Designing a minibinder against a nematode J domain

The starting design is a helical minibinder of 74 residues that sits with its first and fourth helices against a J domain-containing protein from Chromadorea. Every effect below comes from comparing computed models of the interface, so neither the structures nor the outcomes are measurements.

Target: MNRTLGDMKRAEEIKEMDPVSIKIRDWVAGKERNIRALLGSLNDVLWEGAEKWQQPRMADLLTAAQVKKSYYKACLVVHPDKQVGEEHEKLARAIFTELNDAWNAFEQAGSQSL

Starting binder: QNEEEEEEEEADILFQEIIVRGFDGEDAWEKYHIDSIRKLYDYLKRNPDDEVDEDMIEFVKKVMKKLEKKKKKQ

This is the structural model for those sequences.
Amino acid sequence: MNRTLGDMKRAEEIKEMDPVSIKIRDWVAGKERNIRALLGSLNDVLWEGAEKWQQPRMADLLTAAQVKKSYYKACLVVHPDKQVGEEHEKLARAIFTELNDAWNAFEQAGSQSL
Amino acid sequence: QNEEEEEEEEADILFQEIIVRGFDGEDAWEKYHIDSIRKLYDYLKRNPDDEVDEDMIEFVKKVMKKLEKKKKKQ
């Protein structure tokens, strides 16, 4: 009798995450607190109808100034002043939280250029 | 020289602050003096090069207009 399989299904159901949290987890995986990696993959998490975002390549994020400008522009893309209604507010806030955490880590490390 | 670098740093700090505060709601901007936001706006307009684009200028303009409406009501 395979009781382990039944226990795993119940645990999975109990640990079910809301859709925004799942989206953020998948986007952040392997990129934790890495501002360049997060900016370079922002298209993976942006919603349909978001302001057009020109996703940078690593070659576009070599210097600290390039990273800073890209970070500011990403924050403006998801900024609540652009939200009509509340349809994407939770996702936008979650995206900002991850970007801000990674930006703070970048600054604490000395804002290093590549 | 050093004064220009200090102005740039002050503008950068304020710009970052108003971005972050906006995620707390537009009412969070009411704590800033309108003169400080106007100086930031004027600074960004003077330096419309590769480091400053129109999205940033328009964002600061929205903050400035919000504070102007608050002052008019008072």

On binder helix 1, F15, Q16 and I19 gather around the target's Y72, with I19 extending to C75 and L76. Binder V20 rests on target F96, and F23 lies against target V78, H79, P80 and F96. From helix 4, M56 covers target K69 and Y72, while F59 meets L76, H79 and D81. Salt bridges join binder D12, D53 and K62 to target K68, K73 and D81, respectively. Each round makes swaps in the binder and is judged against the baseline, the best design so far.

Round 1. I19→D/G22→H/F23→K is predicted to impair binding severely. The variant has no reliable pose. I19 and F23 had covered a largely nonpolar stretch of the target from Y72 to P80, whereas G22 only grazed H79 and P80. Placing two charges on that surface is a likely cause, although the added bulk at position 22 may contribute. The starting design remains the baseline.

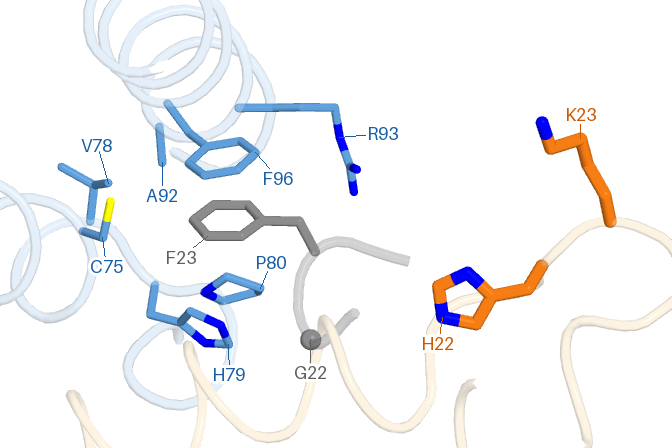
F23→K and G22→H overlaid on the earlier pose near target H79, P80 and F96, with old side chains in gray, new ones in orange and target residues in blue. These views use one predicted model apiece and draw its polar contacts as dashes; the text counts only contacts that most of the models share.

Round 2. V20→E/E51→D/D55→Y is predicted to diminish binding sharply, and the swaps are dropped. The model cannot place this binder with confidence. Binder E51 and D55 had been marginal contacts, but V20 lay against target F96. A carboxylate is a poor partner for that ring, making V20→E a plausible culprit, though the large new tyrosine cannot be excluded.

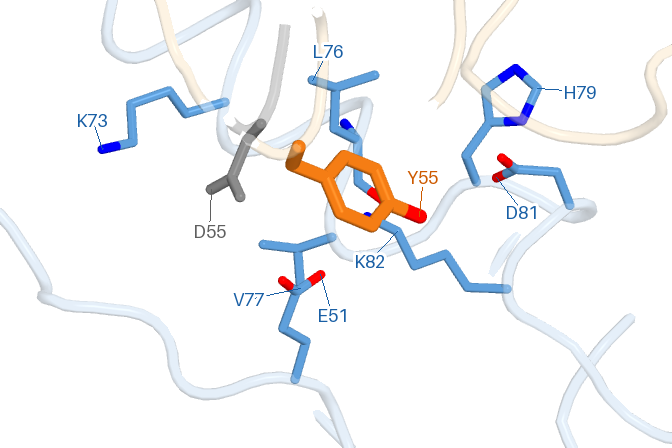
D55→Y superimposed on the earlier pose, near target K73, L76 and D81.

Round 3. F59→E/K62→R is predicted to impair binding. Binder E59 still touches target L76 and forms a salt bridge with K82, but gives up the phenylalanine's contacts with H79 and D81. R62 does not keep the lysine's bridge to target D81, and binder D12 loses its hold on target K68 and Y72. One new ion pair apparently cannot repay these losses, and the baseline stands.

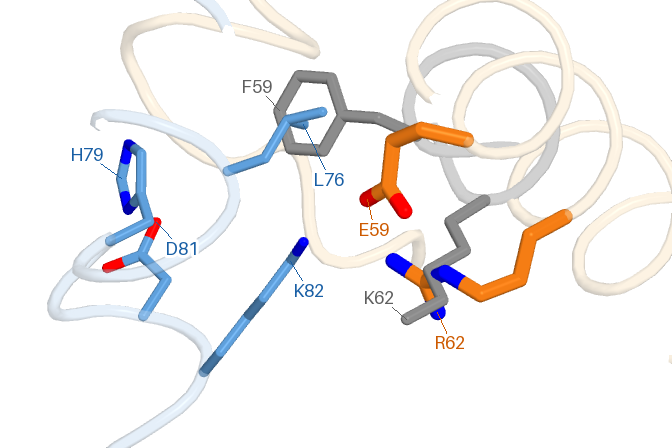
F59→E and K62→R beside target L76, H79, D81 and K82.

Round 4. F23→H/M56→L is predicted to diminish binding greatly. No dependable pose emerges. Histidine keeps a ring at position 23, but a smaller and more polar one, which may suit target V78, P80 and F96 poorly. Leucine is branched and may not follow methionine's path across target K69 and Y72. Neither swap is kept.

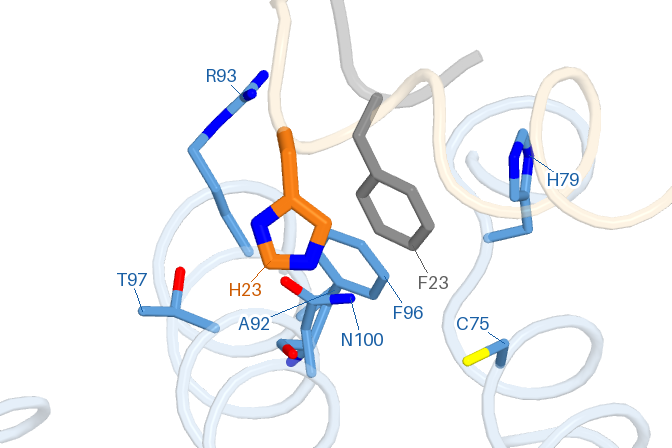
F23→H laid onto the earlier pose, near target H79, R93 and F96.

Round 5. D12→E/F23→L/F59→H is predicted to impair binding and is set aside. Binder E12 and L23 make no lasting contact with the target, and H59 retains only L76. The backbone hydrogen bond between binder I19 and target H79 also disappears, as does the bridge from binder K62 to target D81. Leucine's failure to engage suggests that hydrophobicity alone is insufficient at position 23, though its two companion swaps cloud the comparison.

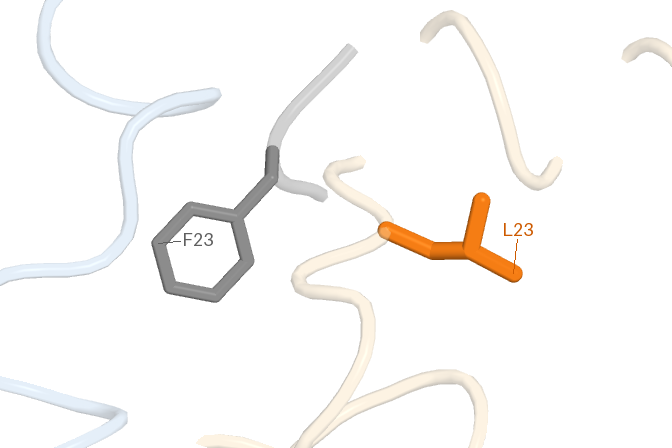
F23→L with the old binder laid onto the new pose, where no target residue is near enough to be drawn.

Round 6. Q16→H/H33→E/K66→R is predicted to improve binding. Binder Q16 had touched only target Y72, whereas H16 lies against both Y71 and Y72 and hydrogen-bonds to Y71. An imidazole suits this pair of tyrosines because it offers a flat face together with polar nitrogens. Binder R66 takes over the bridge to target D81 from K62, while position 33 stays out of contact. H16 is an attractive explanation, but it is not tested alone. All three swaps enter the baseline.

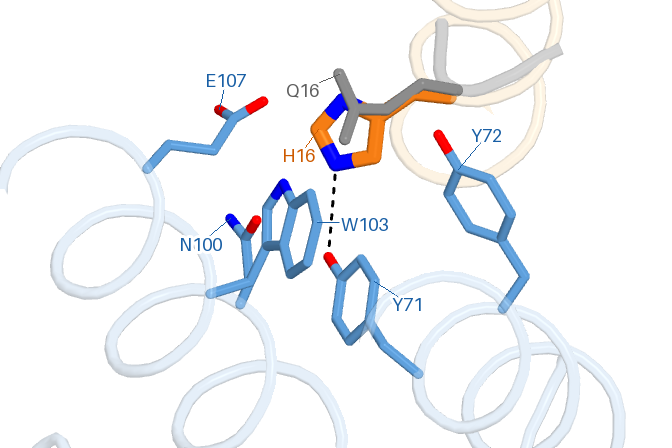
Q16→H beside target Y71, Y72, N100 and W103.

Round 7. D50→N/F59→Y is predicted to diminish binding. Binder Y59 preserves the packing against target L76 and H79 and adds a hydrogen bond to H79. N50, however, loses the backbone hydrogen bond that D50 made with target K69. Removing a negative charge near that lysine may cost more than the hydroxyl gains, though the contacts do not settle the matter. The round 6 design remains the baseline.

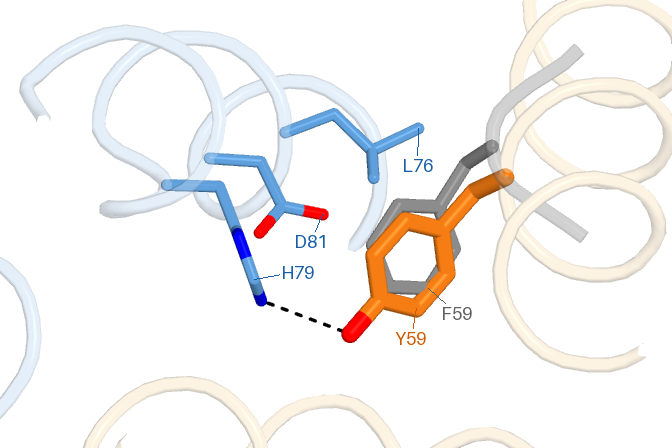
F59→Y next to target L76, H79 and D81.

Round 8. I18→D/F23→M is predicted to impair binding heavily. The complex no longer has a trustworthy pose. Methionine is nonpolar but lacks the broad, rigid face that F23 presented to target V78, H79, P80, R93 and F96. Binder I18 only brushed target H79, yet an aspartate there could destabilize helix 1. Both swaps are discarded.

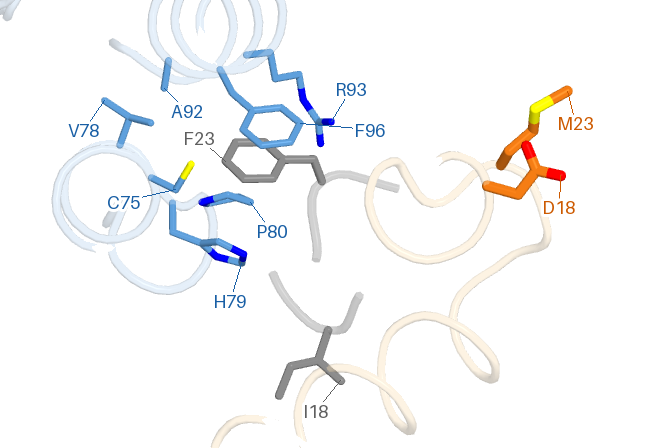
F23→M and I18→D overlaid on the earlier pose, near target H79, P80 and F96.

Round 9. F23→E/D50→E/M56→K is predicted to diminish binding drastically, and the baseline is unchanged. The binder's placement becomes uncertain. Two nonpolar contacts have been exchanged for charges: glutamate replaces the ring beside target F96, and lysine replaces the methionine on Y72. The latter also brings a positive charge toward target K69 and K73, so poor packing and repulsion may both contribute.

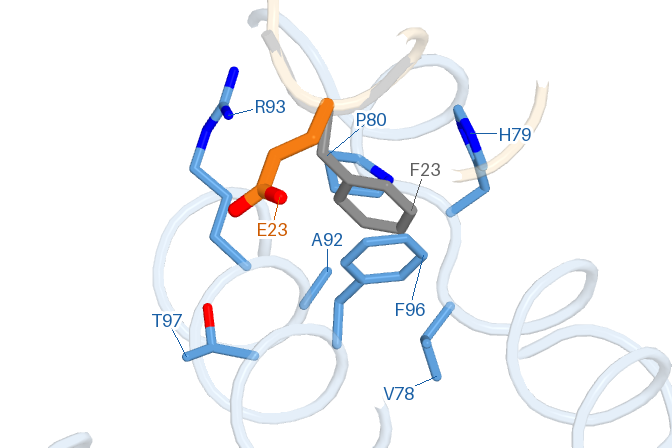
F23→E with target V78, H79, P80, R93 and F96.

Round 10. I18→R/F23→H is predicted to impair binding severely. As in round 4, a variant with histidine at position 23 yields no convincing pose. The accompanying swap differs this time, which strengthens the inference that the target's pocket around P80 and F96 prefers phenylalanine. An effect of the arginine remains possible, and neither swap is carried forward.

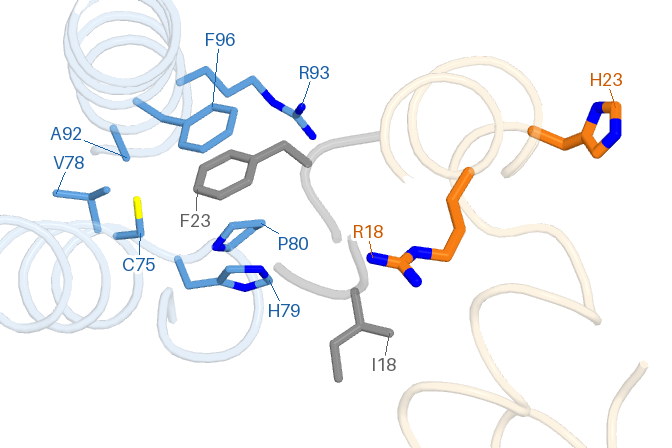
F23→H and I18→R superimposed on the earlier pose, near target V78, H79, P80 and F96.

Round 11. H16→Y/E51→M is predicted to diminish binding sharply. The model finds no secure arrangement. Tyrosine is longer than histidine and may neither fit against target Y71 and Y72 nor reproduce the hydrogen bond to Y71. Binder E51 made only glancing contact with target K69, but its replacement removes an acid facing a basic surface. The baseline keeps H16 and E51.

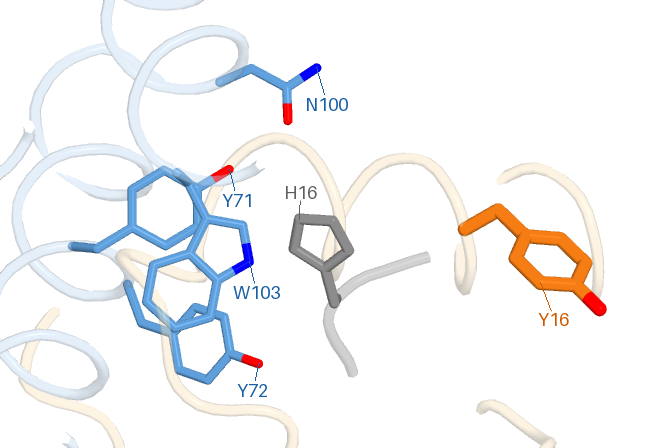
H16→Y laid onto the earlier pose, near target Y71, Y72 and W103.

Round 12. I19→L/D24→A is predicted to boost binding. Binder L19 trades isoleucine's packing on target Y72 for packing on H79, while keeping C75, L76 and the backbone hydrogen bond to H79. A24, like the aspartate before it, scarcely reaches target R93. Elsewhere, binder F15 gains target L76, V52 meets K73, and D50 forms a salt bridge with K69. Leucine's different branching may seat the helix better, and both new residues favor helix formation. The pair joins the baseline.

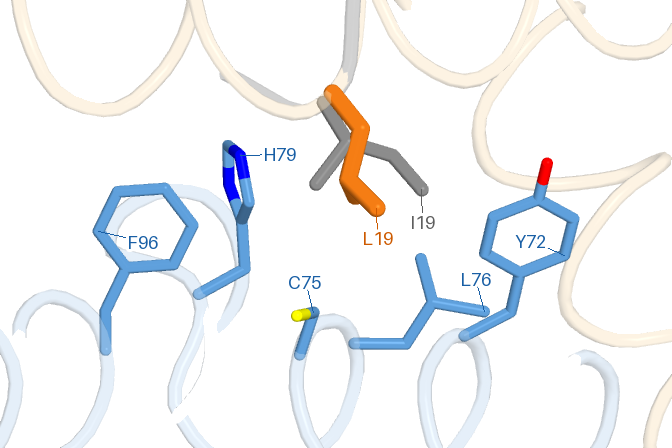
I19→L among target Y72, C75, L76, H79 and F96.

Round 13. F23→Y/A24→E/M56→F is predicted to impair binding. Binder Y23 keeps the phenylalanine's contacts and adds hydrogen bonds to the target backbone at C75, V78 and H79. F56 spreads beyond target Y72 to K69, K73 and L76, while E24 has no stable partner. Against these gains, binder D50 and D53 lose their bridges to target K69, and F15 leaves L76. The bulkier rings may shift the binder enough to disturb its other contacts. The round 12 design remains the baseline.

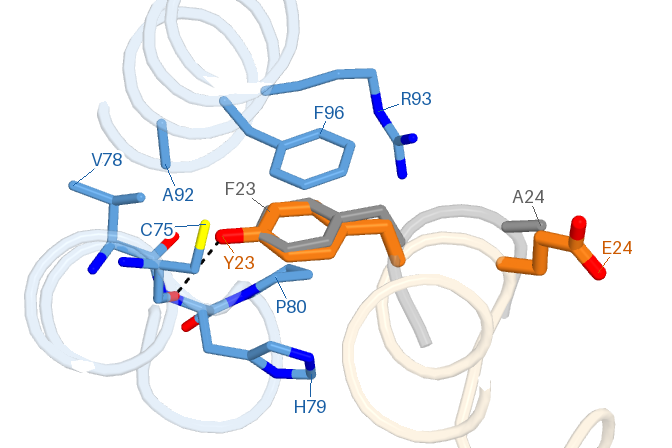
F23→Y and A24→E near target C75, V78, H79 and R93.

Round 14. W29→Y/E51→D/V52→L is predicted to diminish binding and is not adopted. Binder position 29 remains peripheral, position 51 remains out of contact, and L52 touches target K69 and K73 just as valine did. The losses lie elsewhere: binder D50 and D53 release target K69, and F15 releases L76. A restored bridge from binder R66 to target D81 apparently does not compensate.

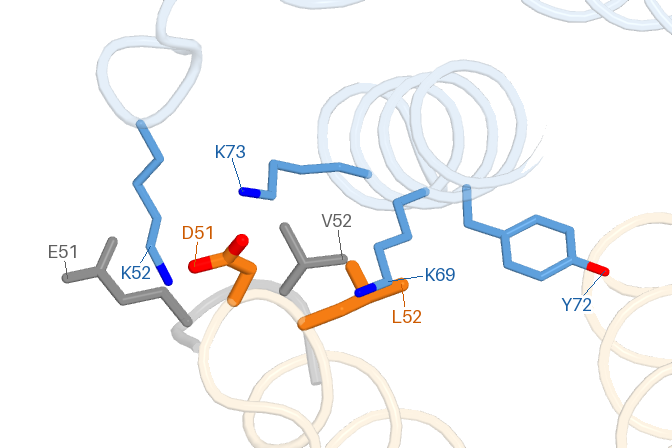
V52→L and E51→D near target K69, Y72 and K73.

Round 15. E51→D/V52→L is predicted to impair binding, so the setback does not require the swap at W29. Binder L52 now reaches target Y72 as well as K69 and K73, and D51 still has no partner. Binder D53 loses its bridge to target K69, while D55 exchanges target K73 for K52 and escapes the like charge of target E51. The longer leucine may displace the neighboring acids. The baseline stands.

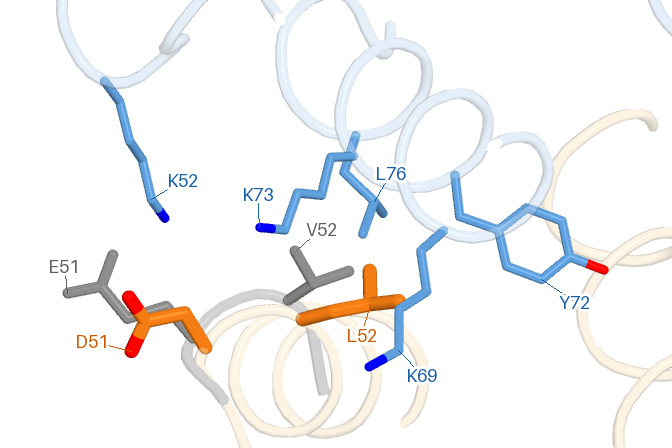
V52→L and E51→D with target K52, K69, Y72 and K73.

Round 16. W29→Y/V52→L/E58→D is predicted to diminish binding, and these swaps are also dropped. Binder Y29 only skims the target, and position 58 makes no lasting contact before or after. L52 again adds target Y72, while the bridges from binder D53 to target K69 and from D55 to K73 are lost. All three variants carrying V52→L lose the D53 bridge, which points to crowding by leucine, although that swap is never made alone.

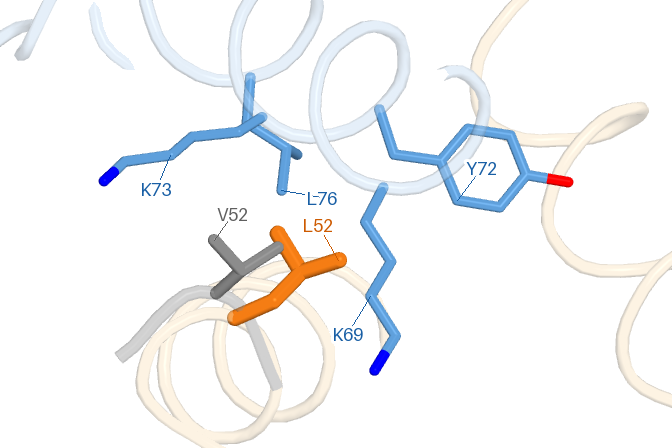
V52→L beside target K69, Y72, K73 and L76.

The best design overall is that of round 12, which carries Q16→H/I19→L/D24→A/H33→E/K66→R. It has a confidently modelled interface and is predicted to bind far better than the starting design.

Final binder: QNEEEEEEEEADILFHEILVRGFAGEDAWEKYEIDSIRKLYDYLKRNPDDEVDEDMIEFVKKVMKRLEKKKKKQ

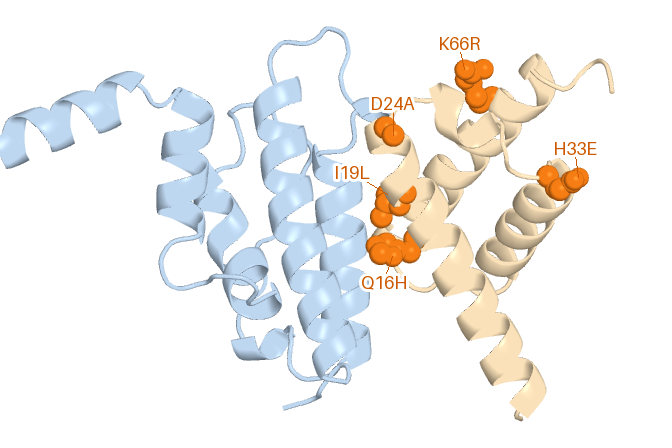
The final complex, with the target in pale blue, the binder in pale orange and side chains that differ from the start as orange spheres.

For this target, the predictions favor a nonpolar core built on binder helix 1. Phenylalanine at position 23 covers target V78, H79, P80 and F96, and every variant that replaces it fares worse, though always with other swaps present. Leucine at 19 suits target C75, L76 and H79, valine at 20 suits F96, and phenylalanine at 15 spans Y72 and L76. At 16, the favored side chain is histidine, a compact ring that can hydrogen-bond to target Y71. Helix 4 completes the core with M56 on target Y72 and F59 on L76 and H79.

Around that core, the predictions favor complementary charges: binder D12 for target K68, D50 and D53 for K69, D55 for K73, and a basic residue at 62 or 66 for D81. They argue against charges at the nonpolar positions and against extra bulk at 16, 52 or 56. In these models, an added contact is seldom worthwhile when it comes at the expense of existing packing or salt bridges.